Mutating a minibinder against a Dokdonia LTXXQ motif family protein

The target was an LTXXQ motif family protein from Dokdonia.

Target sequence: MKKIIIIVLLAFTTFANAQRPNKEKVKALKIAHITERVALSSEEAQAFWPVYNTHESNMENLRRQERKLLSDLKNNFDQLSEEESKTALNTLSKLSQDKLNEKERLITQLKDIISSKKILTLLKAEEDFKRVLFDQIRKRRGKFGNRSNGGM

Starting binder sequence: MTAKELRKRLRASAENGDDSIIIELREKGLAESSIQLLIKQAMDSSSAEEFLENAKEGAEIVLDYADDYVEILATYDLLDFLEEVEEDSQ

A model of the two together, with the target as the first chain:
């Protein structure tokens, strides 16, 4: 009940925040999704979220670097030298390893906080999160879409 | 092609099996996952404007959580296509 109210309130604040409405909304939706799916107790949540939020920040930074590199490669592919191609491959390989290292660090840290079964549930919940976002968009437009200015 | 035309044709594919738009999107180089995203947003939207906004938001979500290079590149192709559709709709 309280989590639904938080989601609705955050949706309203995202309209007031011009350039980045989706990040705050996405964060609120993910918090609600993970809390429900993993069944975090209040004590578990207090220890879990600082660790998970740091992990998400680190992953976002790595994903942003990867997206930028791939976008640059896409836009300049015909003009790449062999040296530039080798450098790009090495960078992509390092980013892949860094993402793996970050995922492994998360699991290691969480073993002291929640059960291994809850960690497995988290991994599944993360994979499903894209679908949750699409479903929430549809539900929002079915319930609250009339209040948006039609430009949603 | 406008967002209105695109949405109509995607809905016709899903409802009636008229796959002409699917073939066209494949010829433009869109990945099957991108085409499925477009179909879903066409069916779940109530207007062409909502369809386009939801499709762009869906593509941005994929970019934020993509873990492999093929998915990232495919999603940039989708965003390029949606920008073209937006321009054609103005």
């Amino acid at each position: 009940m309280k989590k639904i109210i938080i989601i609705v309130l955050l949706a309203f604040t995202t309209f007031a925040n011009a350039q980045r409405p989706n990040k705050e909304k996405v964060k609120a939706l993910k918090i609600a999704h993970i809390t429900e799916r993993v069944a975090l107790s209040s004590e578990e949540a207090q220890a879990f979220w600082p660790v998970y939020n740091t992990h998400e920040s680190n992953m976002e930074n790595l994903r942003r670097q990867e997206r930028k590199l791939l976008s640059d490669l896409k836009n300049n592919f015909d003009q790449l030298s062999e040296e530039e191609s080798k450098t790009a491959l090495n960078t992509l390989s390092k980013l892949s390893q860094d993402k793996l290292n970050e995922k492994e660090r998360l699991i290691t840290q969480l073993k002291d906080i929640i059960s291994s079964k809850k960690i497995l549930t988290l991994l599944k919940a993360e994979e499903d999160f894209k679908r949750v976002l699409f479903d929430q968009i549809r539900k929002r437009r079915g319930k609250f879409g009339n209040r948006s200015n039609g430009g949603m | 092609m406008t967002a209105k035309e695109l949405r109509k044709r995607l809905r016709a594919s899903a409802e009636n099996g008229d796959d002409s738009i699917i073939i066209e999107l494949r010829e433009k180089g869109l990945a099957e996952s991108s085409i499925q995203l477009l179909i879903k947003q066409a069916m779940d939207s109530s207007s062409a404007e909502e369809f386009l906004e939801n499709a762009k938001e869906g593509a941005e979500i994929v970019l934020d959580y993509a873990d492999d290079y093929v998915e990232i590149l495919a999603t940039y192709d989708l965003l390029d296509f949606l920008e073209e559709v937006e321009e054609d709709s103005q």

All structures and outcomes described here were computed rather than measured.

The first variant changed binder Glu53 to Gln and Asp64 to Glu, and predicted affinity stayed about level. Position 53 had no steady contact in either form. Glu64 kept the salt bridge to target Arg67, but the longer acid also came near the like charge of target Glu60. The starting design remained the current lead.

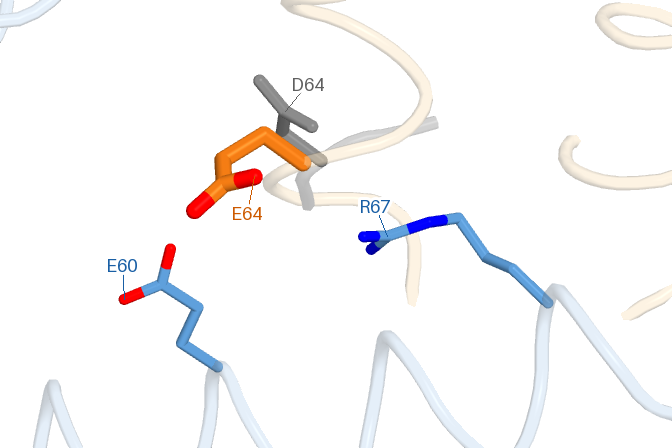
Asp64 to Glu beside target Glu60 and Arg67, with the old side chain gray, the new one orange and target residues blue. Throughout, dashed lines are the polar contacts of just the one model drawn; the text counts only contacts that most of the models share.

Calculations indicated that Val62 to Ile with Leu63 to Phe, both in the binder's fourth helix, disfavored complex formation. Val62 had made no steady contact, whereas Leu63 had rested against target Arg67 and formed a backbone hydrogen bond with it. A rigid ring may have fitted poorly there, but the variant could not be placed reliably on the target, leaving the cause uncertain.

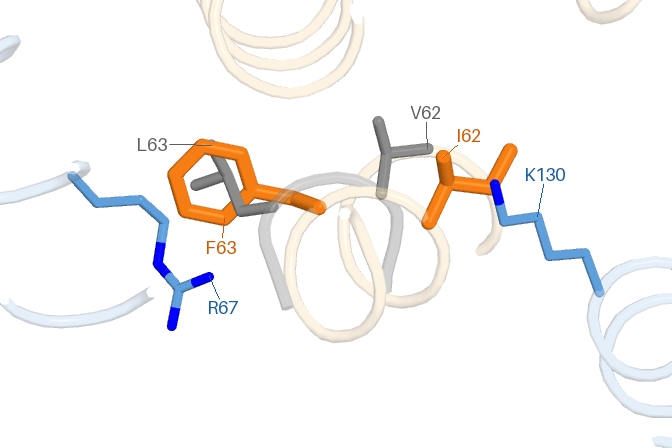
Leu63 to Phe and Val62 to Ile, with target Arg67 and Lys130.

Next came Glu49 to Phe with Asp67 to Ile, which worsened predicted binding and gave no dependable model of the complex. Glu49 had lacked a steady partner. Asp67, in the loop between the binder's fourth and fifth helices, had formed salt bridges with target Arg63 and Lys103. Isoleucine cannot pair with those charges, making it the likelier cause.

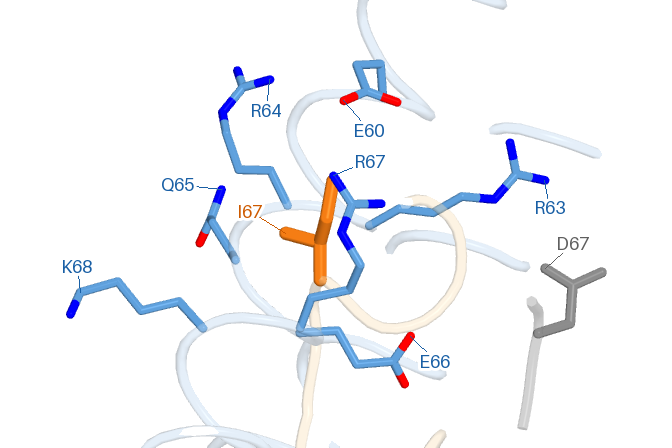
Asp67 to Ile, with target residues including Arg63, Glu66 and Arg67.

For Asp44 to Val with Leu63 to Tyr, the computed verdict was a loss. Asp44, in the binder's third helix, had only grazed target Arg138. No trustworthy arrangement emerged to explain the result, though a second setback involving an aromatic residue at 63 suggested that leucine better suited the space beside target Arg67.

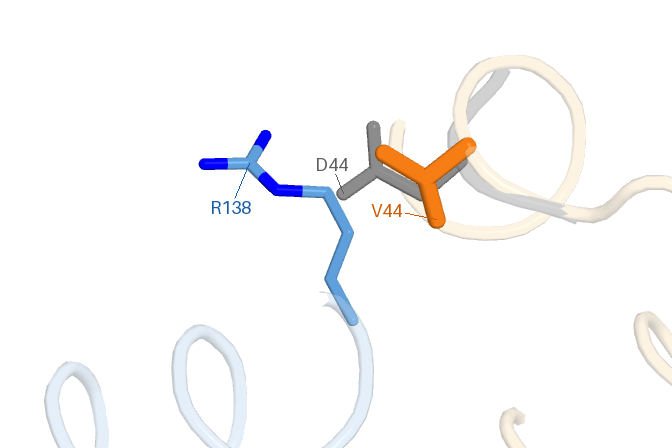
Asp44 to Val beside target Arg138.

Ala66 to Asp with Tyr76 to Leu appeared to help modelled binding greatly. In the binder's loop, Ala66 had scarcely reached target Arg63, while Asp66 formed a salt bridge with target Lys130. In the fifth helix, Leu76 gave up the tyrosine's hydrogen bond to the backbone of target Arg67, kept contact with target Ser71 and Lys74, and added hydrophobic packing against target Leu70. The binder also shifted, pairing its Glu60 with target Arg67 and its Ile61 with target Phe134. Either mutation could have driven the gain, and both passed into the current lead.

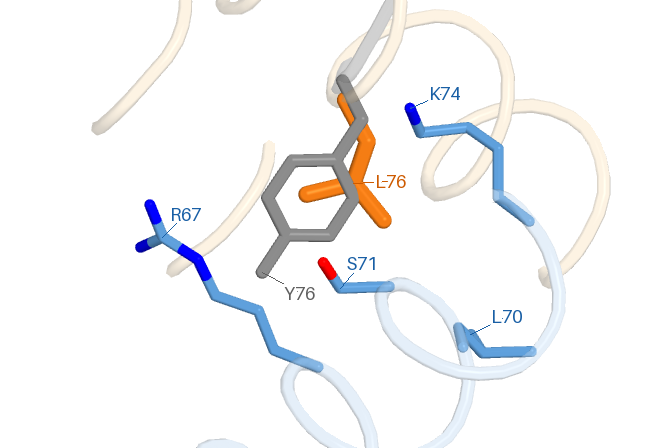
Tyr76 to Leu among target Arg67, Leu70, Ser71 and Lys74.

With Glu57 to Pro and Leu73 to Phe, predicted affinity fell sharply. Glu57 had lain against target Ile137 and paired with target Arg140, and Leu73 had met target Leu70. Proline removes the charge and tends to break helices, while phenylalanine needs more room than leucine. Either could have explained why the binder no longer found a convincing position.

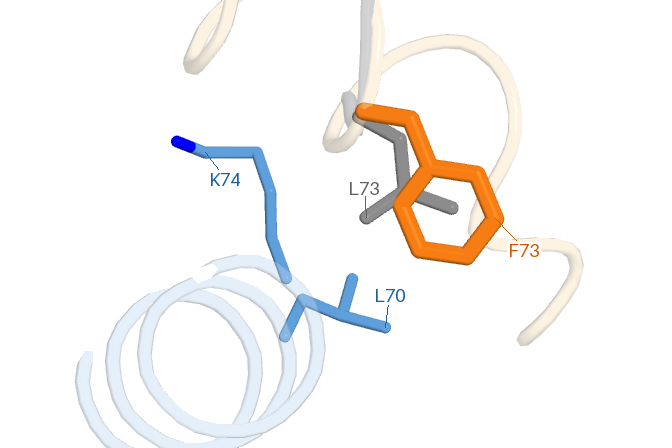
Leu73 to Phe beside target Leu70 and Lys74.

Calculations indicated that Asp44 to Phe with Asp80 to Glu was roughly neutral toward complex formation. Position 44 traded a backbone hydrogen bond with target Arg141 for packing against target Arg138, and Glu80 preserved the salt bridge to target Lys74. Binder Lys40 also no longer sat near the like charge of target Arg138, but no net benefit followed, and neither mutation was kept.

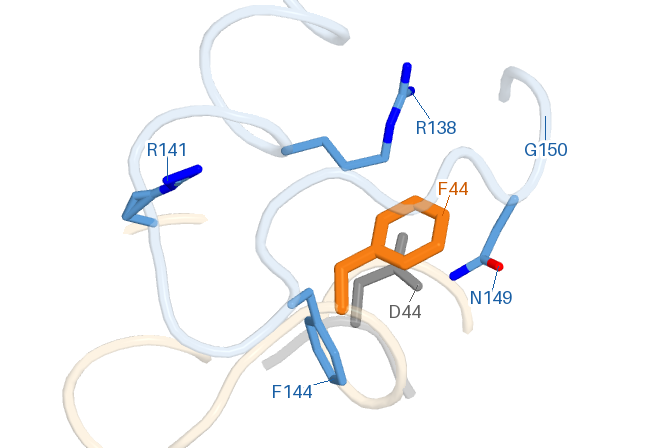
Asp44 to Phe, with target residues including Arg138, Arg141 and Phe144.

Another variant combined Asp67 to Phe with Leu76 to Phe, which worsened predicted binding. In the current lead, Asp67 had formed salt bridges with target Arg63, Lys99 and Lys103. Phe67 merely brushed target Lys130 and Phe134 in a shifted complex. Phe76 retained the leucine's neighbors and added target Arg67, so the lost charge pairing seemed the more plausible explanation.

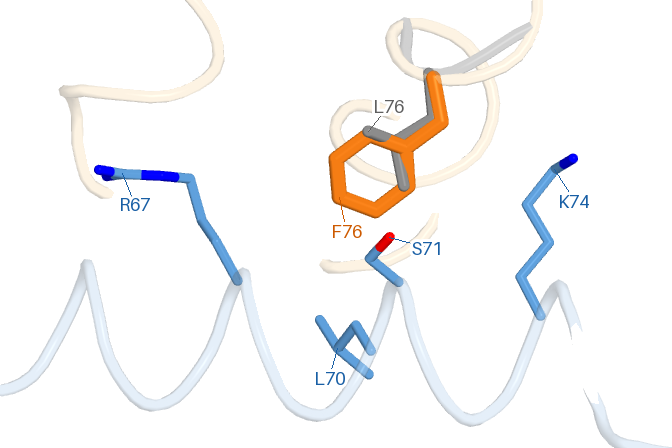
Leu76 to Phe among target Arg67, Leu70, Ser71 and Lys74.

For Glu32 to Asp with Gly58 to Ser, the computed verdict was neutral. Neither acid at 32 engaged the target steadily. Ser58 settled against target Phe134, which glycine had hardly reached, but binder Leu37 lost contact with the same ring. These effects may have cancelled, and the current lead stood.

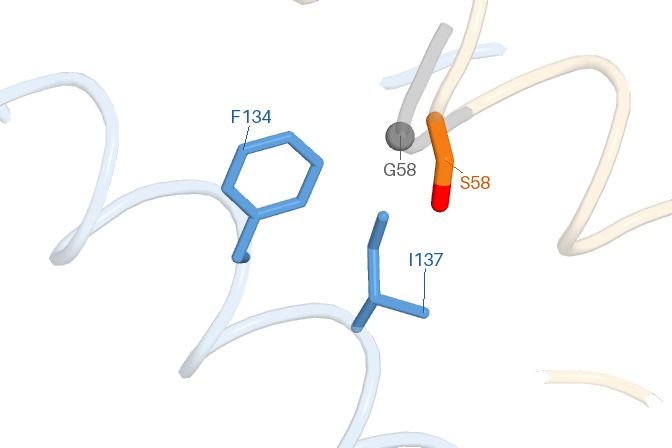
Gly58 to Ser beside target Phe134 and Ile137.

Glu60 to Gln with Leu76 to Asp appeared to hurt modelled binding severely, and the binder's placement became uncertain. Binder Glu60 had formed a salt bridge with target Arg67, which neutral glutamine cannot do. Leu76 had covered target Leu70, Ser71 and Lys74, and a short, charged aspartate was probably a poor substitute against the leucine, even with a lysine nearby.

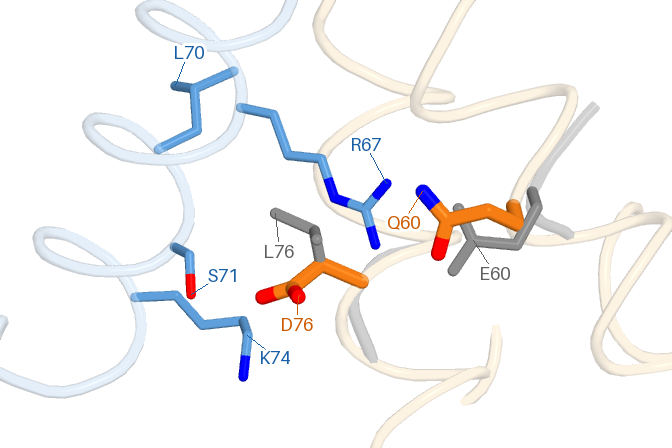
Leu76 to Asp and Glu60 to Gln, with target Arg67, Leu70, Ser71 and Lys74.

With Asp64 to Arg and Tyr65 to Thr, predicted affinity dropped steeply. Asp64 had sat at the edge of target Arg63 and Arg67, where another arginine might be repelled. Tyr65 had packed against target Phe129 and Leu133, a hydrophobic surface that the smaller threonine would probably cover less well. There was no reliable structure in which to check either idea.

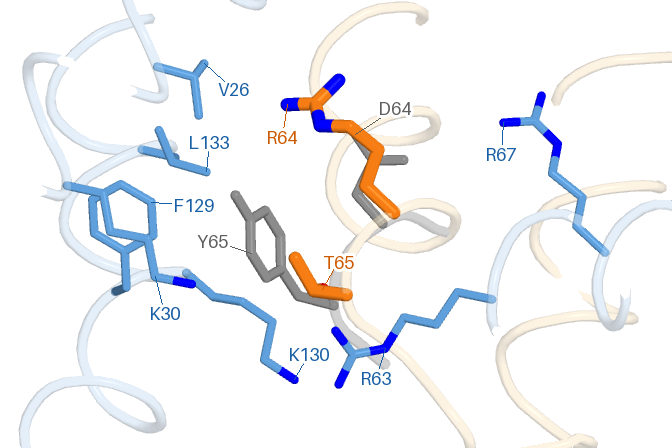
Tyr65 to Thr and Asp64 to Arg, with target residues including Arg63, Arg67, Phe129 and Leu133.

Calculations indicated that Gln36 to Glu with Val62 to Ile strongly favored complex formation. Gln36 had lacked a steady contact, whereas Glu36 lay against target Lys139, their backbones joined by a hydrogen bond. Val62 had only skimmed target Phe134, but isoleucine, one carbon larger, packed against both it and target Ile137. The binder moved, bringing its Leu37 and Lys40 onto target Ile137 and its Ser33 onto target Arg138. This variant became the current lead. Ile62 had earlier fared worse alongside Phe63 in the starting design, a reminder that a pair's result need not hold for each member.

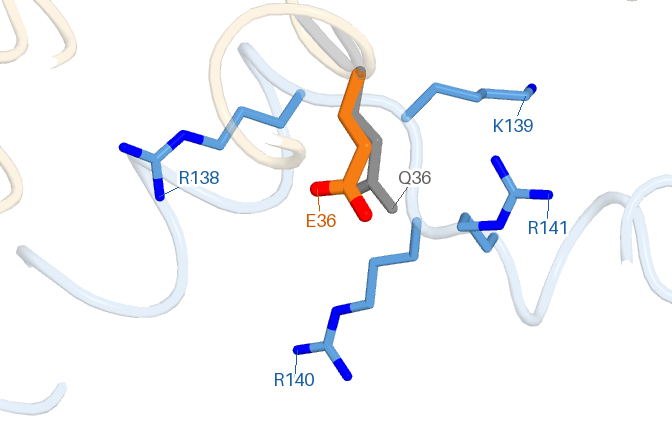
Gln36 to Glu beside target Arg138, Lys139, Arg140 and Arg141.

Next came Tyr69 to Arg with Val70 to Ala, in the fifth helix, which improved predicted binding. Arg69 preserved the tyrosine's packing against target Glu66, Leu70 and Leu92 and its hydrogen bond to target Ser96. It also replaced a hydrogen bond to target Glu66 with a salt bridge and bonded to the backbone of target Leu92. Elsewhere, binder Lys40 gained a backbone partner in target Gln136, while binder Glu36 lost its backbone bond. Binder position 70 made no steady contact either way, so arginine was the likelier contributor, although it was not tested alone. Both mutations joined the current lead.

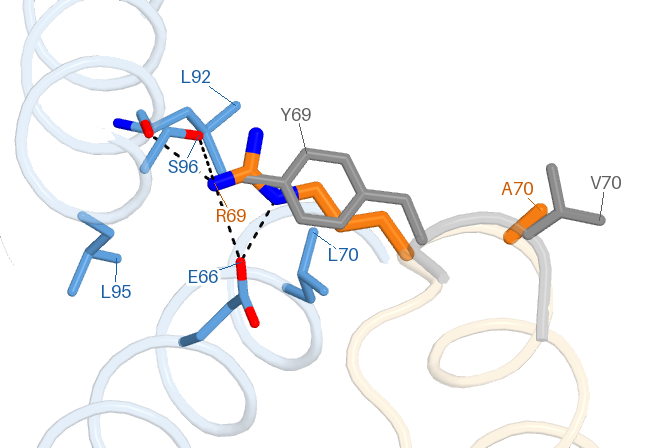
Tyr69 to Arg and Val70 to Ala, with target Glu66, Leu70, Leu92, Leu95 and Ser96.

For Leu37 to Pro with Arg69 to Lys, the computed verdict was a large loss. Lys69 kept the salt bridge to target Glu66 and contact with target Leu70 but lost target Leu92 and Ser96, suggesting that charge alone could not replace arginine's reach and hydrogen bonding. Pro37 still met target Arg138 but lost target Ile137, and may also have distorted the third helix.

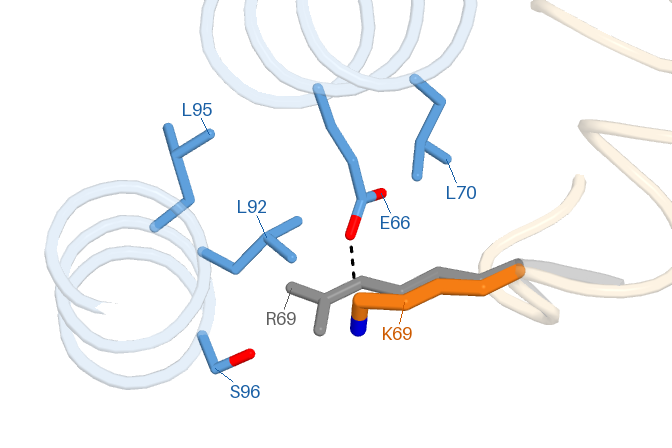
Arg69 to Lys among target Glu66, Leu70, Leu92, Leu95 and Ser96.

Leu63 to Tyr with Leu76 to Tyr appeared to hurt modelled binding. Tyr63 still lay against target Arg67, but the salt bridges from binder Glu60 to that arginine and from binder Asp64 to target Lys23 disappeared. Tyr76 reached target Lys74 and hydrogen bonded to target Asn75, yet left target Leu70. New polar contacts here and elsewhere apparently did not make up for these losses.

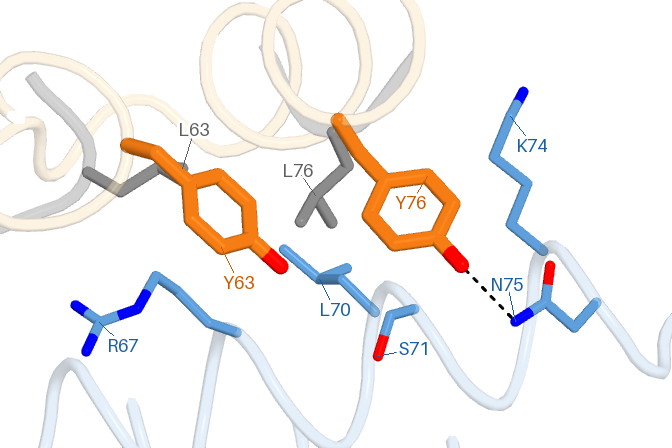
Leu76 to Tyr and Leu63 to Tyr, with target Arg67, Leu70, Ser71, Lys74 and Asn75.

With Gly58 to Ile and Asp67 to Tyr, predicted affinity went far down. Ile58 packed against target Pro21 and Ile137, which glycine had only grazed, but binder Ile61 lost target Leu133 and Ile137, perhaps through crowding. Tyr67 exchanged salt bridges with target Arg63 and Lys99 for packing against target Lys130 and Phe134, probably a poor trade.

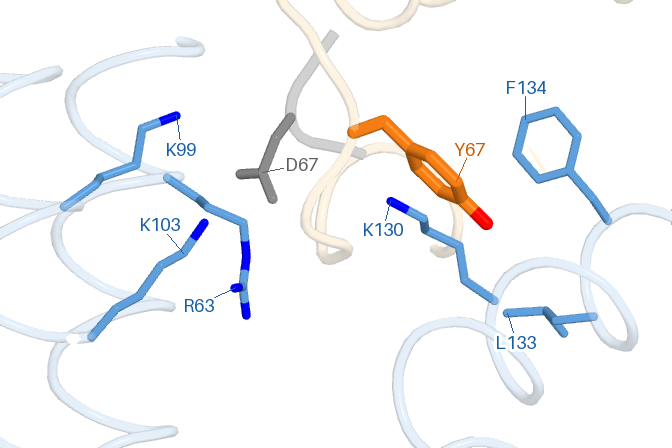
Asp67 to Tyr, with target residues including Arg63, Lys99, Lys130 and Phe134.

The best design overall carried Gln36 to Glu, Val62 to Ile, Ala66 to Asp, Tyr69 to Arg, Val70 to Ala and Tyr76 to Leu. It was predicted to bind far better than the starting design, with a confidently modelled interface.

Final binder sequence: MTAKELRKRLRASAENGDDSIIIELREKGLAESSIELLIKQAMDSSSAEEFLENAKEGAEIILDYDDDRAEILATLDLLDFLEEVEEDSQ

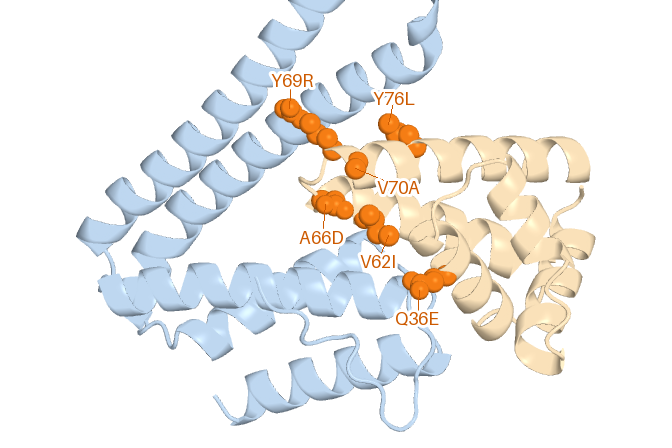
The final complex, with the target pale blue, the binder pale orange and side chains that differ from the start as orange spheres.

Because mutations came in pairs, preferences at single positions remained inferences. The predictions favored hydrophobic side chains on two target patches. Binder Leu37, Ile61, Ile62 and Tyr65 covered the region of target Leu133, Phe134 and Ile137, with binder Glu36, Lys40 and Asp66 alongside. Binder Ile72, Leu73 and Leu76 gathered around target Leu70.

Around these patches, the predictions favored acids facing the target's basic residues: binder Glu60 toward target Lys23 and Arg67, binder Asp67 toward target Arg63 and Lys99, and binder Asp77 and Asp80 toward target Lys74. Binder position 69 was best served by arginine, which paired with target Glu66 while packing and donating hydrogen bonds. The predictions disfavored variants with proline in the binder's helices, aromatic rings at 63, 73 or 76, aspartate at 76, arginine at 64 together with threonine at 65, or a bulky uncharged residue in place of Asp67.